# A nanobody against a Pasteurellaceae RepL domain protein

The nanobody covered a patch of loop and helix near the C-terminus of its target, a plasmid replication protein RepL domain-containing protein from Pasteurellaceae. All structures and binding outcomes here came from computation, and none was measured.

Target sequence: MKQVHYMAKRAKQKGRKEKGSFVGIPKTIVRSPQFRNLNGNETKVFLHLYSNYTGSNNGYLAISYNKAKDYGLSRQTLSSTLKSLEEKGWIEKSRQGGKGVLSLYAVTIEPINEVLKDGLPVHDLKPTATASHKWKFFQPQK

Starting nanobody: QVQLQESGGGLVQAGGSLRLSCAASGSDISNEKVGWYRQAPGKQREFVAISWSGGTSYAGSVKGRFTISRDNAKNTVYLQMNSLEPEDTAVYYCNVLINDVPYWGQGTQVTVSA

Numbering runs sequentially along each chain and follows no antibody scheme. In the starting design, the first reference, the binder's CDR2 lay against the target loop from Thr128 to Ser132. Binder Lys33, Ile50, Asn95 and Leu97 gathered around target Phe137, while binder Asp100 formed a salt bridge with target Lys136.

1. The G54S+N95R variant seemed, by prediction, to bind far less strongly than the reference. Binder Gly54 had shared a backbone hydrogen bond with target Ala129, and binder Asn95 had rested against target Phe137. The variant could not be placed reliably. Crowding at either site was plausible, since both swaps added bulk.

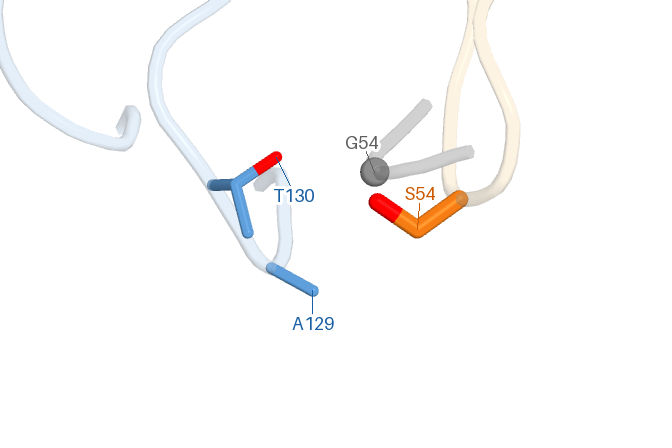
G54S overlaid on the earlier pose, with the old side chain gray, the new one orange, and target Ala129 and Thr130 blue. Each close-up shows one of several predicted models, with close polar atoms joined by dashes; the text follows the consensus of the predictions, so the two can differ.

2. Introducing G54Q+L97W severely impaired predicted binding. Besides losing the same glycine, the binder traded a leucine that lay against target Lys136 and Phe137 for a broad indole ring. No dependable pose emerged, and the effects of the two swaps could not be separated.

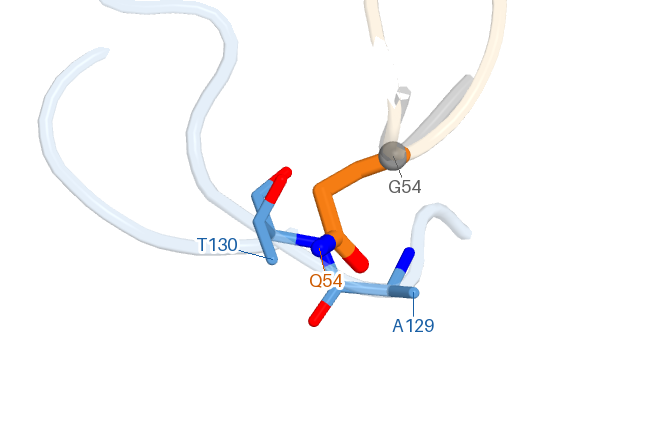
G54Q overlaid on the earlier pose, beside target Ala129 and Thr130.

3. Judged against the reference, V96L+L97F conferred greatly diminished binding in the model. Binder Val96 had only grazed target Phe137, whereas its neighbour Leu97 had packed against it. Both swaps were hydrophobic, yet the binding mode became uncertain, suggesting that size and shape mattered in this stretch of CDR3.

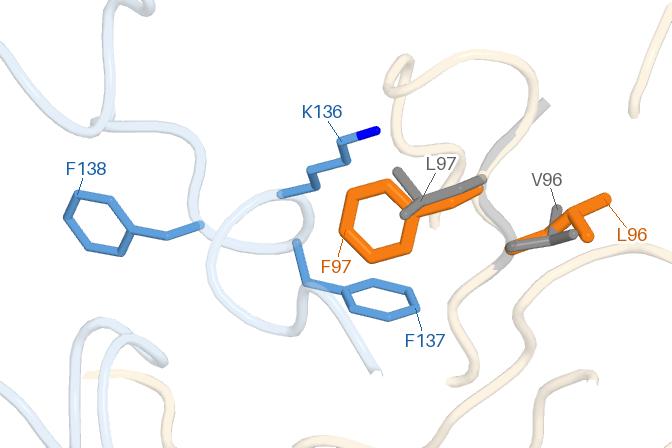
V96L+L97F overlaid on the earlier pose, with target Lys136, Phe137 and Phe138.

4. The I50R+N95L variant's predicted grip was far looser than before. Binder Ile50 had contacted target Lys134 and Phe137, sharing that ring with binder Asn95. Arginine may have brought unwelcome bulk and positive charge near the lysine, but there was no trustworthy pose to check, and the leucine could also have contributed.

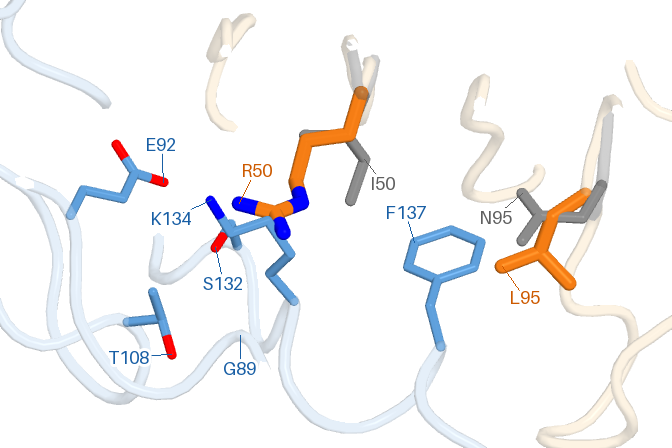
I50R+N95L overlaid on the earlier pose, with target residues including Glu92, Lys134 and Phe137.

5. K33P+V34Y appeared to bind more strongly in the model and became the reference. Binder Lys33 had packed against target Phe137, while proline merely brushed it, as binder position 34 did before and after. The contacts did not explain the gain. Proline might have stiffened CDR1, though neither swap was tested alone.

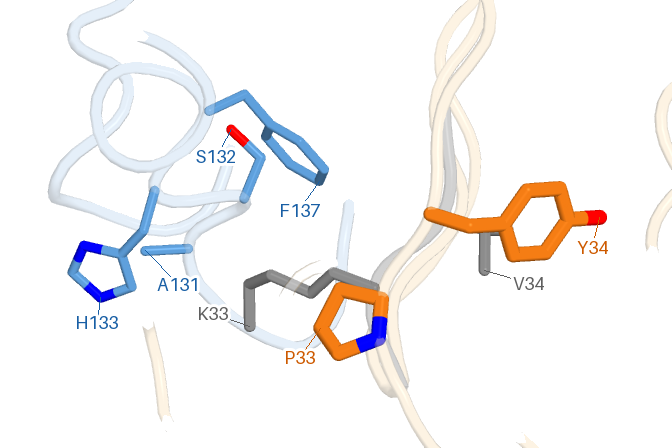
K33P+V34Y beside target Ala131, Ser132, His133 and Phe137.

6. When added to this binder, G35N+G54E impaired predicted binding. Binder Asn35 packed against target Phe137, which glycine had scarcely reached, and binder Gln44 picked up target Glu87. Binder Glu54, however, leaned on target Thr130 and lacked the backbone bond to Ala129. The extra packing may not have made up for that bond.

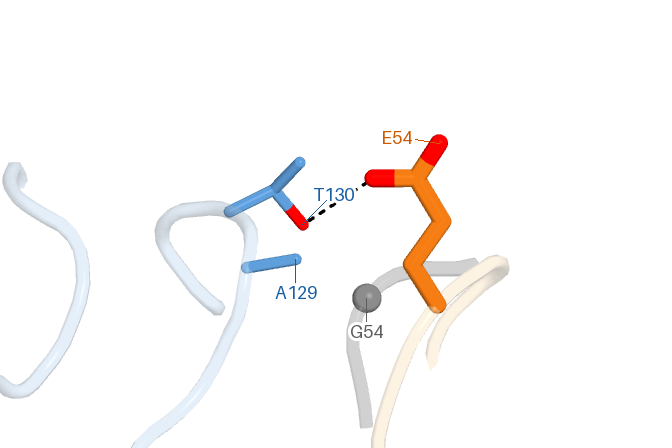
G54E beside target Ala129 and Thr130.

7. Relative to the reference, I50V+P102T gave much weaker computed binding, with no reliable placement. Binder Ile50 had touched target Lys134 and Phe137, and binder Pro102 had touched target Phe137 and Gln139. Shortening one side chain and replacing the other's rigid ring perhaps loosened the enclosure around the phenylalanine.

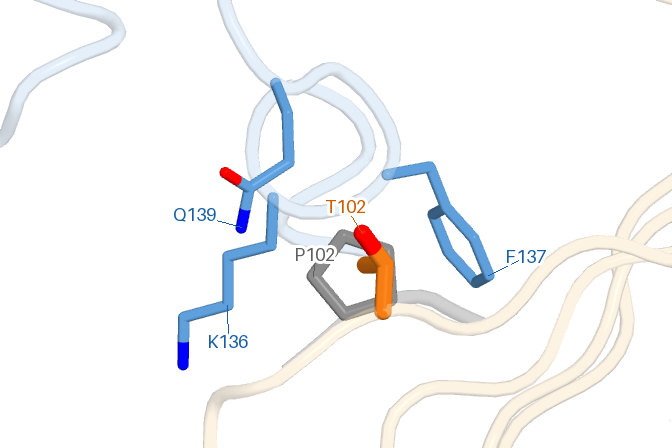
P102T overlaid on the earlier pose, with target Lys136, Phe137 and Gln139.

8. The Y34S+N95P variant's modelled grip was tighter than before, and both swaps joined Pro33 in the reference. Binder position 34 still only skimmed target Phe137, and binder Pro95 packed against it as asparagine had. Binder Trp52 gained packing with target Thr130. Proline's nonpolar ring may have suited an aromatic partner, although removing the tyrosine could also have helped.

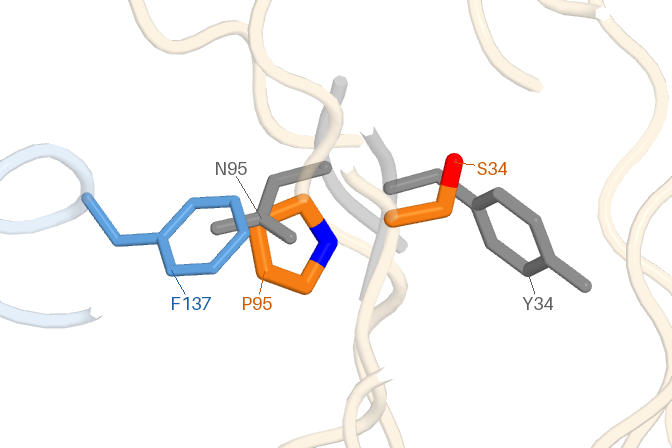
Y34S+N95P beside target Phe137.

9. W52Y+P95N was predicted to bind far less strongly than the reference. Binder Trp52 had spanned target Thr128, Thr130, Ala131 and Ser132. The smaller tyrosine lost Thr128 and the hydrogen bonds to the Ala131 backbone and Thr130 side chain, keeping the bond to the Thr130 backbone. Binder Asn95 still met target Phe137. The lost contacts pointed to the tryptophan, though the reversion may have shared the cost.

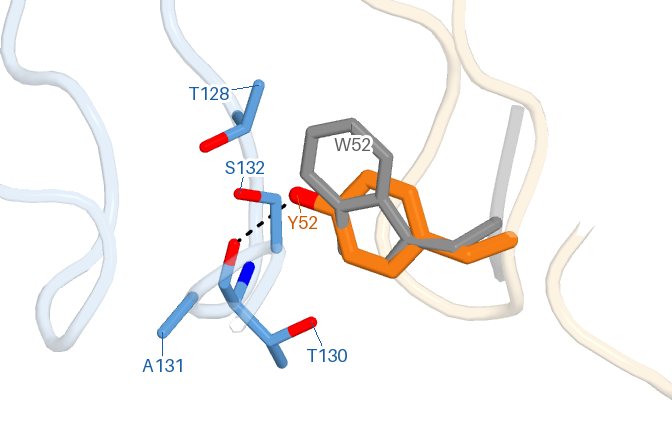
W52Y with target Thr128, Thr130, Ala131 and Ser132.

10. Introduced alone, S57D improved predicted binding and was carried into the reference. Binder Ser57 had hydrogen-bonded to target Glu92, and aspartate instead put a negative charge close to that glutamate. Like charges ordinarily repel, so this contact did not account for the gain. Nearby target Lys134 might have compensated, but that was conjecture.

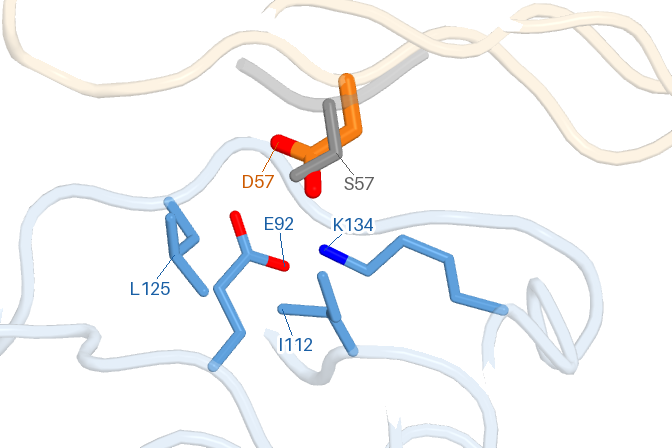
S57D with target Glu92, Ile112, Leu125 and Lys134.

11. Compared with the reference, Y58S conferred essentially no change in computed binding and was not kept. Tyrosine and serine both made only glancing contact with target Glu92, so the binder's ring here probably contributed little to the interface.

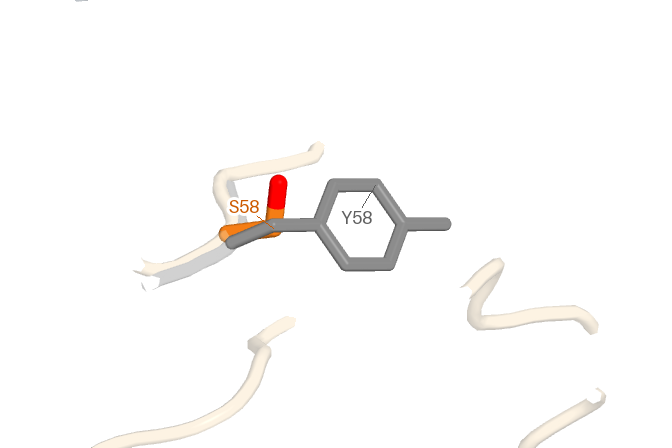
Y58S, with no target residue close enough to be drawn.

12. The P33M+G54T variant's predicted hold was looser than before. Binder Met33 packed against target Phe137 more fully than proline had. Binder Thr54 exchanged the backbone bond to target Ala129 for packing and a hydrogen bond with Thr130. Meanwhile binder Leu97 and Asp100 lost their packing against target Phe137 and Lys136, respectively, suggesting that the local gains came at CDR3's expense.

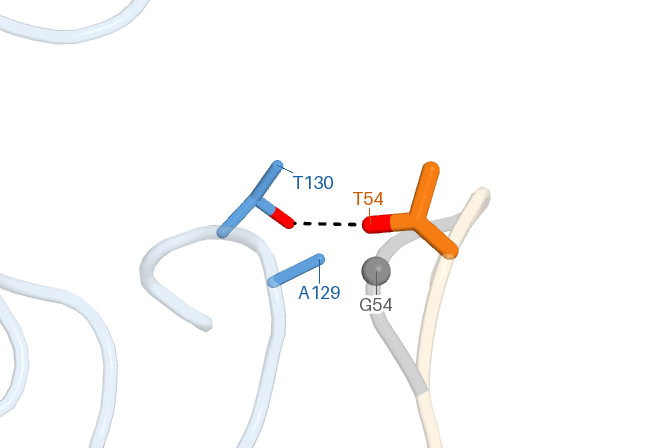
G54T beside target Ala129 and Thr130.

13. In the model, P33Q+T56L seemed to bind less strongly than the reference. Unlike proline, binder Gln33 packed against target Phe137 and hydrogen-bonded to the Ser132 backbone. Binder Thr56 had hydrogen-bonded to target Lys126, whereas the nonpolar leucine just grazed Thr128. Losing that bond, or proline's rigidity, may have outweighed the new contacts.

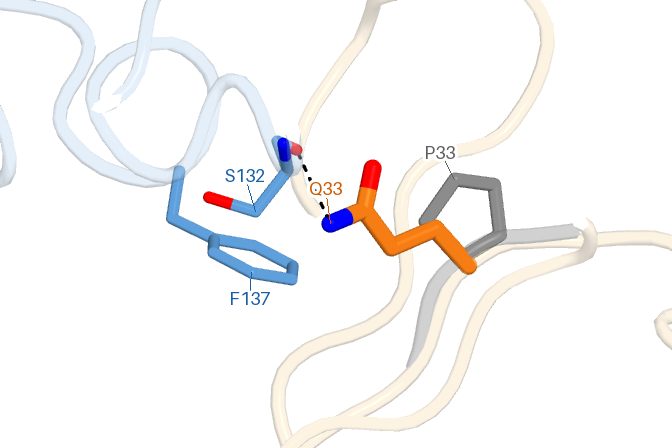
P33Q beside target Ser132 and Phe137.

14. Putting N31S+S34V into the binder had no appreciable effect on predicted binding, and the reference stood. Binder position 31 made no lasting target contact with either residue, and valine at 34 was as marginal to target Phe137 as serine. Both sites appeared tolerant of these modest swaps.

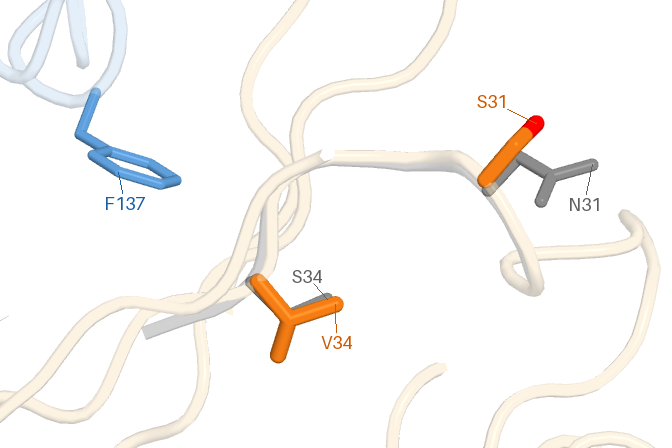
N31S+S34V with target Phe137.

15. Set against the reference, Y58W+P95Y conferred sharply reduced computed binding and left the pose unresolved. Binder Tyr58 had hardly reached target Glu92, while binder Pro95 had sat directly against target Phe137. Crowding at 95 seemed the likelier cause, although tolerance of serine at 58 did not guarantee room for tryptophan.

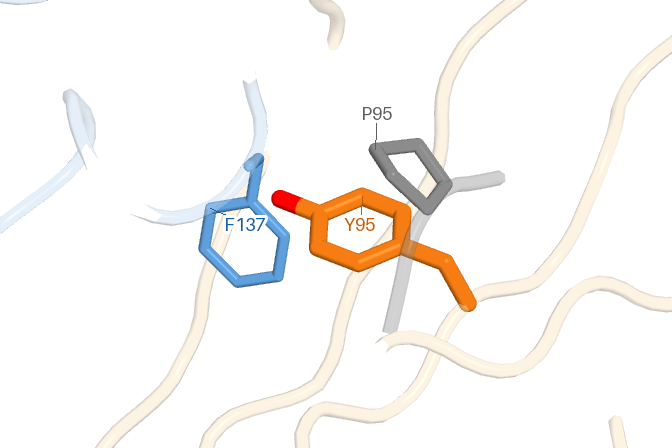
P95Y overlaid on the earlier pose, beside target Phe137.

16. The L97W variant's modelled grip was far looser than before, and no convincing pose was found. This isolated a swap from variant 2 and showed that it alone sufficed for a large predicted loss. The indole was probably too bulky for the space binder Leu97 had filled against target Lys136 and Phe137.

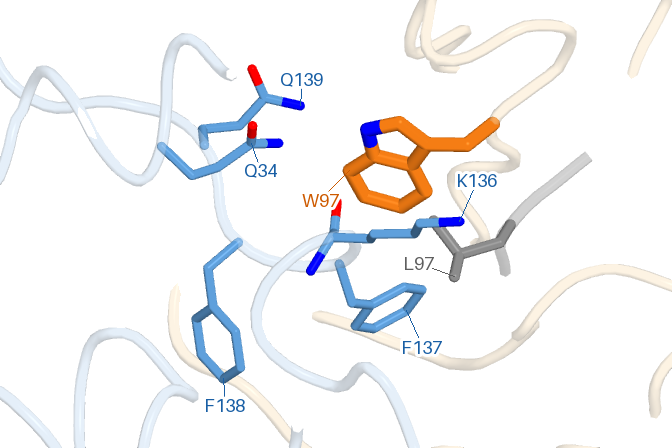
L97W overlaid on the earlier pose, with target residues including Lys136, Phe137 and Phe138.

The best design was variant 10, which carried K33P+V34S+S57D+N95P relative to the start. It was predicted to bind far better than the starting nanobody, with a confidently modelled interface.

Final nanobody: QVQLQESGGGLVQAGGSLRLSCAASGSDISNEPSGWYRQAPGKQREFVAISWSGGTDYAGSVKGRFTISRDNAKNTVYLQMNSLEPEDTAVYYCPVLINDVPYWGQGTQVTVSA

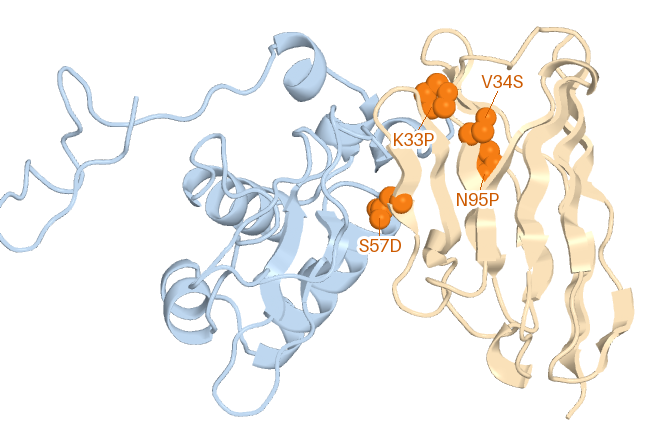
The whole final complex, with the target pale blue, the binder pale orange and side chains that differ from the start as orange spheres.

The predictions favored compact, nonpolar side chains around target Phe137, supplied by binder Ile50, Pro95, Leu97 and Pro102. The binder's framework extended this patch, with Tyr37, Arg45 and Trp104 against target Phe138, while binder Asp100 supplied a negative partner for target Lys136.

Along the target loop, the favored CDR2 had a broad, hydrogen-bonding Trp52, a Gly54 bonded through its backbone to target Ala129, and a polar Thr56 for target Lys126. Binder Asp57 was the only gain traced to a single swap. The binder's prolines at 33 and 95 each arrived with a partner, and its positions 31, 34 and 58 allowed some latitude.

The clearest thing to avoid in the binder was tryptagen-sized bulk at 97, as L97W showed. Every variant with a larger side chain than asparagine at 95, or a replacement for Ile50, Trp52 or Gly54, also lost predicted binding, although those swaps always came in pairs. Added contacts did not reliably help, and the predictions favored keeping both the CDR2 hydrogen bonds to the target loop and the close fit around target Phe137.